User: What is the target, and where does the binder sit on it?

Expert: The target is a DUF1330 domain-containing protein from Pseudomonadota, possibly just one domain of it. The site is a helical surface with charged and hydrophobic side chains, bordered by strands and loops. All structures and binding effects discussed here are computed, and none is measured.

User: The binder is a nanobody, numbered sequentially along its chain, as is the target.

Target sequence: MGTTEYSREALEAVAETLAEEGPVYMINMVRYRAEADYGEERDLPACSGREAYFERYAPAFAKVAQGEDYSVFFVGNVRGMLASENGESWDDVVIVRYSAFSALRRILESEAYKSEAAPHRGAALADWRFIATTSPFTAG

Starting nanobody: DVQLQASGGGSVQAGGSLRLSCVASQNGVEFLFMGWYRQVPGSQRERVALIILDDTTYAGSVEGRFTISRDNAKNSIYLQMNNLKPEDSAVYYCRAVNRNDYWGQGTQVTVSS

Predicted starting complex, target first:
């Protein structure tokens, strides 16, 4: 059973536990649908879930997030699961660095994200883990 | 800011080959995906080929005939088009997407029967 929506309660809890505004590294583990599924709401050309994620969701996200301080920290194609539960699989890992958790929150809670970006994520993904982390280590 | 420069179009007889090039103006810029699209006047722009991370995907009409590739040292992507058909005639645009959505200016491909 897959999860393609984040929890608002978890979002609030993470916001409360983080100290001052500092960088947050959001880890996305994603598994794509074979075919993107918009239901009957959208009249868009057929494509794979992965195509929808990169060709539709990513540009929509970038447009909505214009003005926020974020960067793609890591994108990796999963080549194998060396330790996993039976049947567990992931396609890509995407790590996005935000200058502060509040930057992510403003994006996710905006009407533009909900109307213009979120539908593409929902159509693209069969499963999703959305994990907030912080690090005392300097990358690079 | 990044600018994409497309080139390599031209006229060719059916069955011929062309190689399109797209050069990005800045070094060291990472993209989530890059690709080629084409458009015939009066129609919507259609996907031809994409590179998403390490994977490529093609429109069914060009699979087996076209090959997309990347040369990071030259900040370039290419589209090798073999066994061209009159229905491949279009303006071909390259695209690269990261935080921004960049489009090249297009290059005309004309295939005569």
């Amino acid at each position: 059973m897959g999860t393609t929506e984040y929890s608002r309660e978890a979002l609030e809890a993470v916001a409360e536990t983080l100290a001052e505004e500092g960088p947050v590294y959001m880890i996305n583990m994603v598994r794509y649908r074979a075919e993107a599924d918009y239901g009957e709401e959208r009249d868009l050309p057929a494509c794979s879930g992965r195509e929808a994620y990169f060709e539709r969701y990513a540009p929509a996200f970038a447009k909505v997030a214009q003005g926020e301080d974020y960067s793609v920290f890591f994108v990796g194609n999963v080549r194998g699961m060396l330790a996993s539960e039976n049947g567990e699989s992931w396609d890509d890992v995407v790590i996005v660095r935000y200058s502060a958790f509040s930057a992510l929150r403003r994006i996710l809670e905006s009407e533009a994200y909900k109307s213009e970006a979120a539908p593409h994520r929902g159509a693209a993904l069969a499963d999703w883990r959305f994990i907030a982390t912080t690090s005392p280590f300097t990358a690079g | 800011d990044v600018q994409l420069q497309a080139s390599g179009g031209g006229s060719v007889q059916a069955g011929g080959s062309l190689r399109l090039s797209c050069v990005a103006s800045q070094n060291g810029v990472e993209f989530l995906f890059m690709g080629w699209y084409r458009q015939v006047p009066g129609s919507q722009r259609e996907r031809v080929a994409l590179i998403i991370l390490d994977d490529t995907t093609y429109a069914g009409s060009v699979e087996g005939r076209f090959t997309i590739s990347r040369d990071n040292a030259k900040n370039s992507i290419y589209l090798q088009m073999n066994n061209l058909k009159p229905e491949d005639s279009a303006v071909y645009y390259c695209r690269a997407v990261n935080r921004n959505d960049y489009w090249g200016q297009g290059t005309q491909v004309t295939v005569s029967s």

How do they meet?

Expert: The binder's Leu32, Phe33, Ile52 and Leu53 gather around target Phe54. Binder Arg47 forms salt bridges with target Glu51 and Glu55, and binder Asp55 with target Arg50. In CDR3, Arg99 reaches target Glu68 and Tyr70. This design is the first incumbent, meaning the best so far, on which each variant is built.

User: What happens with leucine 53 to tryptophan and aspartate 55 to glutamine, both in CDR2?

Expert: The pair is predicted to be harmless but no better, so the incumbent stays. Tryptophan lies against target Phe54 and Val75, as leucine does, while glutamine replaces the salt bridge to target Arg50 with a hydrogen bond. Binder Phe33 and Leu50 pick up contacts with target Pro59 and Glu55, respectively, to no net benefit.

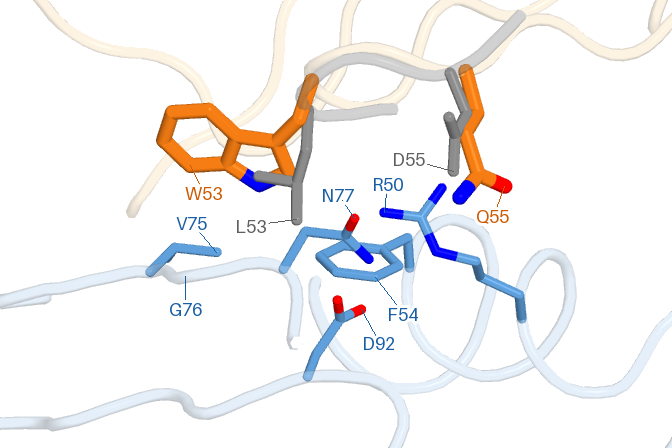
Leucine 53 to tryptophan and aspartate 55 to glutamine near target Arg50, Phe54 and Val75, with old side chains gray, new ones orange and target residues blue. Each close-up shows one of several predicted models, with close polar atoms joined by dashes; some don't hold up in repeat predictions, and the text doesn't count them.

User: And aspartate 55 to serine alone?

Expert: Predicted affinity is essentially unchanged, and the mutation is not kept. Serine hydrogen-bonds to target Arg50 in place of the salt bridge, and binder Leu32 loses touch with target Val72. A neutral polar partner seems sufficient for this arginine.

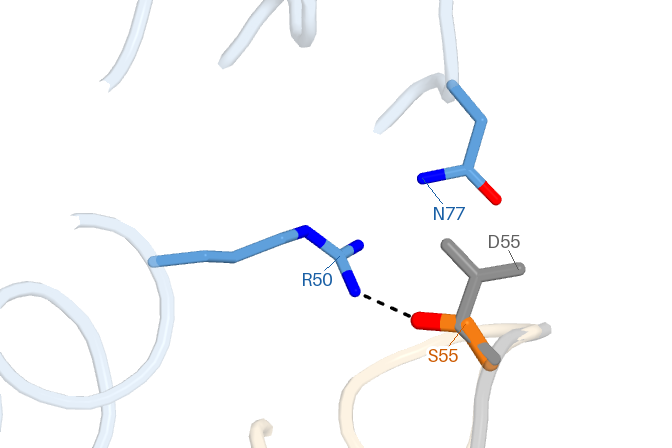
Aspartate 55 to serine, with target Arg50 and Asn77.

User: What about phenylalanine 33 to alanine in CDR1, with arginine 99 to histidine?

Expert: This variant is expected to reduce affinity and is dropped. The phenylalanine ring rests on target Phe54 and Glu55, whereas alanine only grazes Phe54. Histidine keeps contact and a hydrogen bond with target Tyr70 but loses the bond to Glu68. Neighboring contacts shift too, with binder Leu53 leaving target Phe54. Losing the ring is a plausible cause, though the mutations are not tested separately.

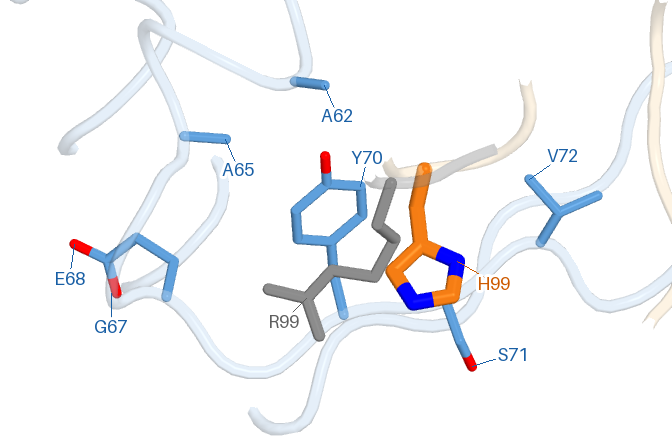
Arginine 99 to histidine, with target residues including Glu68, Tyr70 and Val72.

User: How do phenylalanine 33 to leucine and aspartate 55 to glutamate fare?

Expert: Together they are predicted to be harmless, without displacing the incumbent. Leucine still meets target Phe54 and Glu55. Glutamate keeps the salt bridge to target Arg50 and also lies along it, while binder Ile52 gains a backbone hydrogen bond to that arginine. These additions could mask a cost of the leucine.

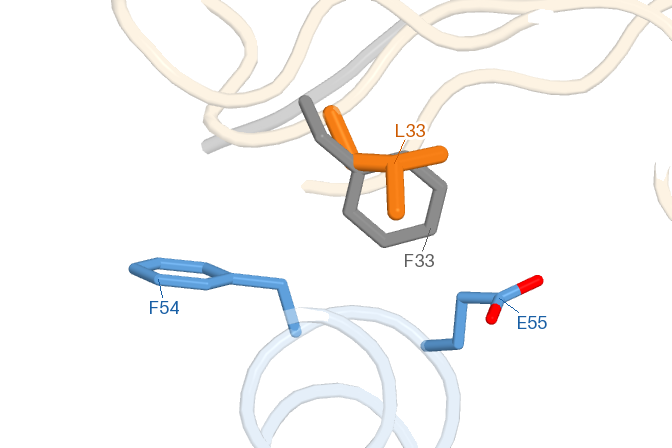
Phenylalanine 33 to leucine, with target Phe54 and Glu55.

User: Take phenylalanine 33 to glycine with aspartate 55 to asparagine.

Expert: That is predicted to be very harmful, and the incumbent stands. No reliable binding arrangement emerges, so there are no new contacts to read. Glycine removes the ring that covers target Phe54 and Glu55, and asparagine removes the charge facing Arg50. Since serine is tolerated at binder position 55, the glycine is the likelier culprit.

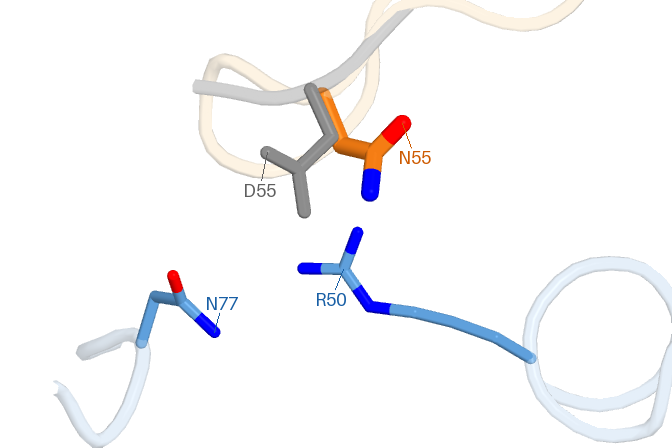
Aspartate 55 to asparagine, laid onto the earlier design's pose, with target Arg50 and Asn77.

User: What does aspartate 101 to phenylalanine do in CDR3?

Expert: It is expected to reduce affinity sharply and is discarded. The aspartate only brushes target Pro59, and the variant cannot be placed on the target with confidence. So faint a contact does not explain the loss; perhaps the aspartate supports the loop's shape.

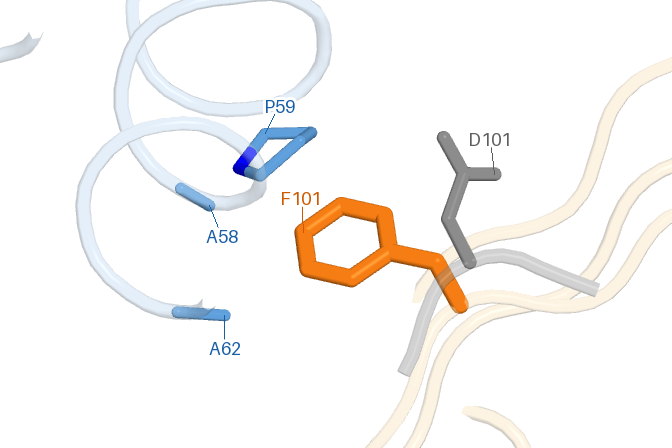
Aspartate 101 to phenylalanine, laid onto the earlier design's pose, with target Ala58, Pro59 and Ala62.

User: And phenylalanine 31 to tyrosine in CDR1, with arginine 99 to lysine?

Expert: This combination is predicted to be helpful and becomes the incumbent. Neither ring at binder position 31 touches the target consistently. Lysine, like arginine, lies against target Tyr70 and hydrogen-bonds to its backbone, but the bond to Glu68 goes, as does binder Leu32's contact with target Val72. The contacts do not account for the gain, and neither mutation can be credited alone.

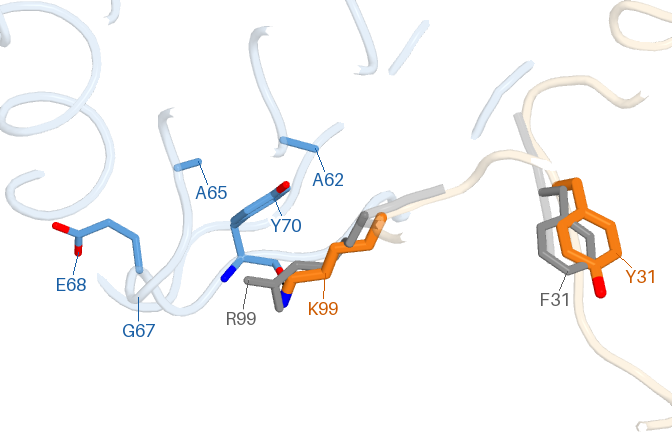
Arginine 99 to lysine and phenylalanine 31 to tyrosine, with target residues including Glu68 and Tyr70.

User: What about threonine 56 to proline in CDR2?

Expert: Proline is expected to enhance affinity, so it is carried forward. Neither residue makes lasting contact with the target. Proline restricts the backbone and may steady the loop between binder Asp55 and Thr57, which engage target Arg50 and Glu51, but that is an inference.

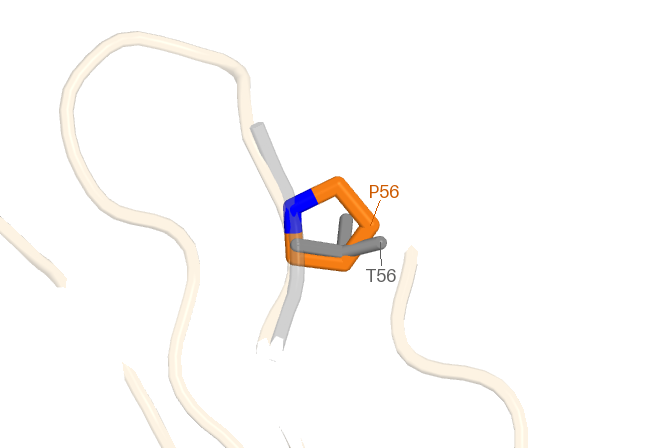
Threonine 56 to proline, with no target residue close enough to be drawn.

User: And tyrosine 58 to leucine, in the same loop?

Expert: The prediction is that it is harmless, with no gain, so tyrosine stays. Its marginal contact with target Glu51 disappears with leucine, suggesting that this side chain contributes little to the interface.

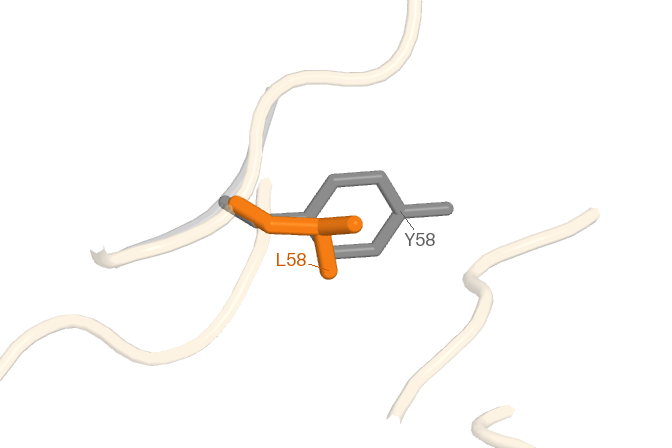
Tyrosine 58 to leucine, with no target residue near enough to appear.

User: How does valine 97 to phenylalanine in CDR3 turn out?

Expert: It is predicted to be helpful and joins the incumbent. Valine hardly reaches target Pro59, whereas phenylalanine spreads across Ala58, Pro59 and Ala62. Their small nonpolar side chains offer a surface that a broad ring can cover, which probably explains the gain. Binder Phe33 now also touches target Pro59, and binder Arg95 forms a salt bridge with target Glu55.

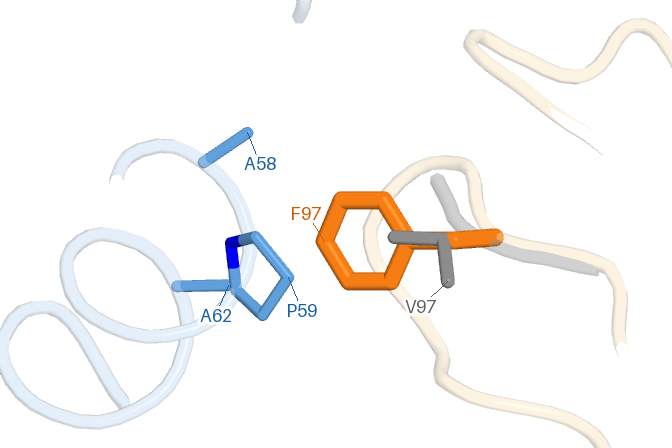
Valine 97 to phenylalanine, with target Ala58, Pro59 and Ala62.

User: What about leucine 50 to tyrosine in CDR2?

Expert: Affinity is expected to fall, so leucine remains. In the incumbent it rests against target Glu55. Tyrosine keeps that contact and also touches and hydrogen-bonds to target Glu51, but binder Thr57 loses its own hydrogen bond to Glu51. The new bond thus replaces an existing one, and the larger ring may crowd its neighbors.

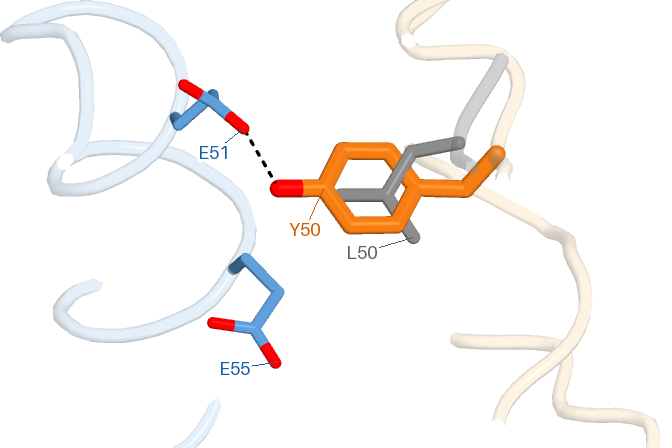
Leucine 50 to tyrosine, with target Glu51 and Glu55.

User: And phenylalanine 33 to isoleucine?

Expert: This mutation is predicted to be strongly harmful and is set aside. Phenylalanine spans target Phe54, Glu55 and Pro59, while isoleucine reaches only Phe54. Target Glu55 also loses its salt bridge with binder Arg95, gaining one with binder Arg47. Hydrophobicity alone seems insufficient here, as the shorter, branched side chain covers less of the helix.

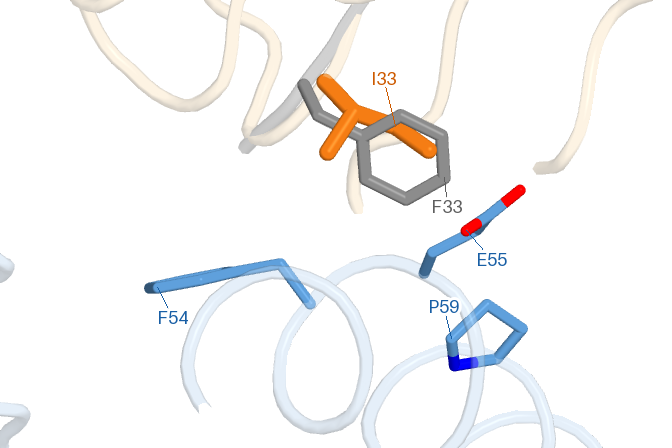
Phenylalanine 33 to isoleucine, with target Phe54, Glu55 and Pro59.

User: What happens with phenylalanine 33 to leucine plus leucine 53 to tyrosine?

Expert: A large reduction in affinity is expected, and the incumbent holds. Leucine at 33 keeps only target Glu55, and tyrosine at 53 only target Val75. Both lose target Phe54, as does binder Leu32, and binder Arg95's salt bridge goes too. Uncovering Phe54 is a likely cause. Leucine at 33 is tolerated in the earlier variant, where it still touches Phe54, so its effect may depend on its surroundings.

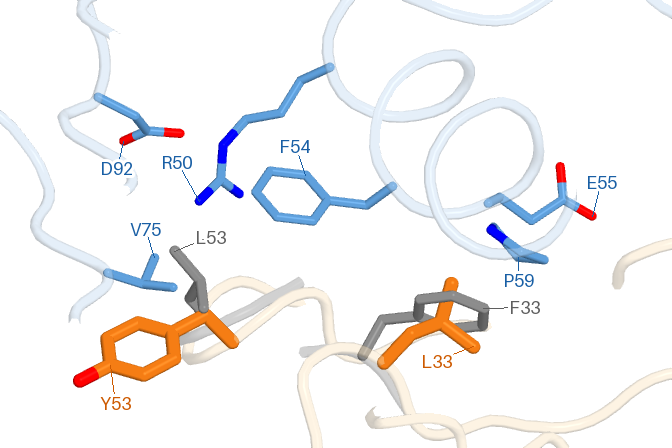
Phenylalanine 33 to leucine and leucine 53 to tyrosine, with target residues including Phe54, Glu55, Pro59 and Val75.

User: And phenylalanine 97 to leucine?

Expert: Leucine is predicted to be harmful here, so phenylalanine is retained. The smaller side chain meets target Ala58 and Pro59 but falls short of Ala62, and binder Phe33 loses target Pro59. As with valine, covering less of this patch appears to be the cost.

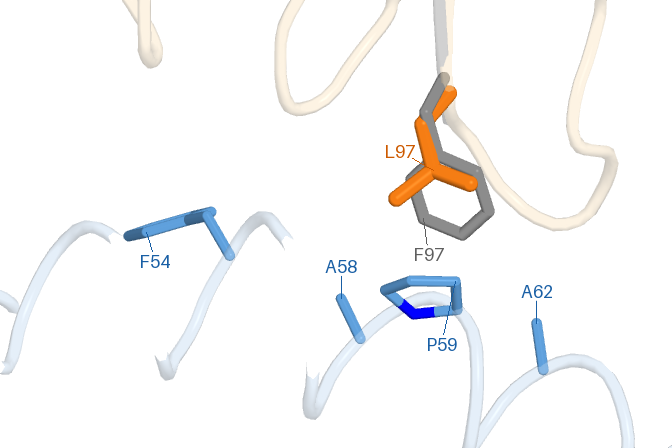
Phenylalanine 97 to leucine, with target Phe54, Ala58, Pro59 and Ala62.

User: What does leucine 53 to glycine do?

Expert: It is predicted to be harmless, though it does not replace the incumbent. Leucine's contacts with target Phe54 and Val75 give way to a faint touch on Val75 and Asn77. Binder Phe33, Leu50 and Ile52 each lose some contact, while binder Leu32 regains target Val72 and binder Arg47 engages target Glu51 and Glu55 more fully. These shifts may offset one another.

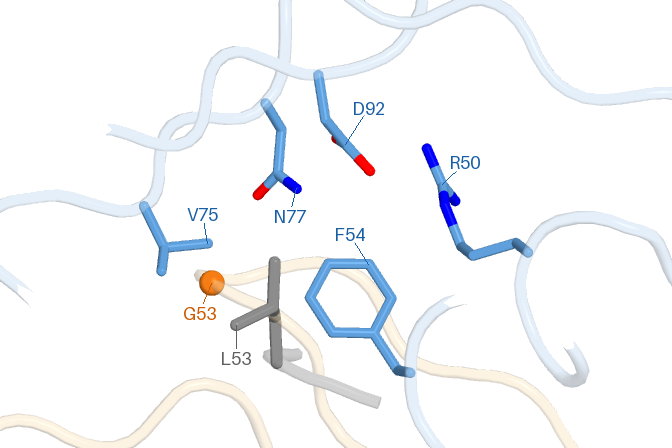
Leucine 53 to glycine, with target residues including Phe54, Val75 and Asn77.

User: How about leucine 50 to isoleucine?

Expert: The expected effect on affinity is neutral, and leucine stays. Isoleucine sits against target Glu55 in the same way, and binder Arg47 adds a salt bridge to that glutamate without evident benefit. A side chain of similar size seems to fit.

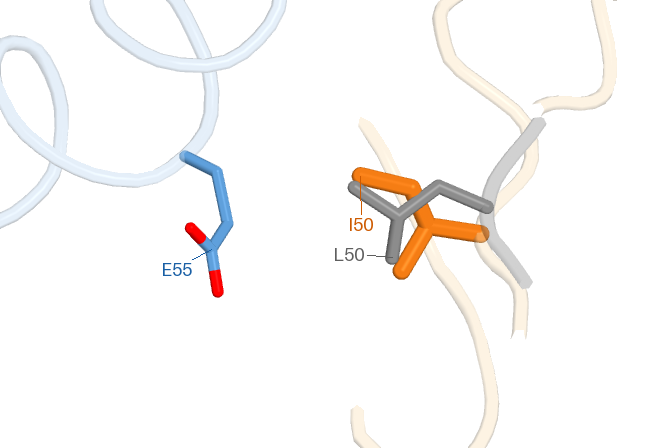
Leucine 50 to isoleucine, with target Glu55.

User: Which design is best overall, and what does this target want from a binder?

Expert: The best carries phenylalanine 31 to tyrosine, threonine 56 to proline, valine 97 to phenylalanine and arginine 99 to lysine. It is predicted to bind far better than the start, with a confidently modelled interface.

Final nanobody: DVQLQASGGGSVQAGGSLRLSCVASQNGVEYLFMGWYRQVPGSQRERVALIILDDPTYAGSVEGRFTISRDNAKNSIYLQMNNLKPEDSAVYYCRAFNKNDYWGQGTQVTVSS

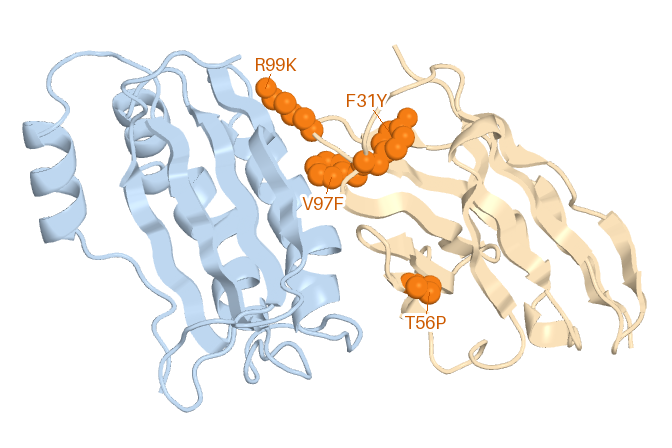
The whole final complex, with the target pale blue, the binder pale orange and the side chains that differ from the start as orange spheres.

The predictions favor broad nonpolar cover of the target's helical surface. Phenylalanine suits binder position 33, spanning target Phe54, Glu55 and Pro59 with Leu32 and Ile52 of the binder also on Phe54. It also suits binder position 97, over target Ala58, Pro59 and Ala62.

Polar partners surround this core. Binder Arg47 and Thr57 meet target Glu51, binder Tyr37 and Arg95 meet target Glu55, and binder Lys99 bonds to the backbone of target Tyr70. Facing target Arg50, binder position 55 accepts an acid or a neutral hydrogen-bonding group. Leucine or isoleucine fits binder position 50, while 53 and 58 tolerate some change. Proline at 56 is favored without direct contact, as is Tyr31 when paired with Lys99.

The predictions argue against shrinking the binder's rings at 33 or 97, placing tyrosine at 50 or phenylalanine at 101, and combining mutations that leave target Phe54 uncovered.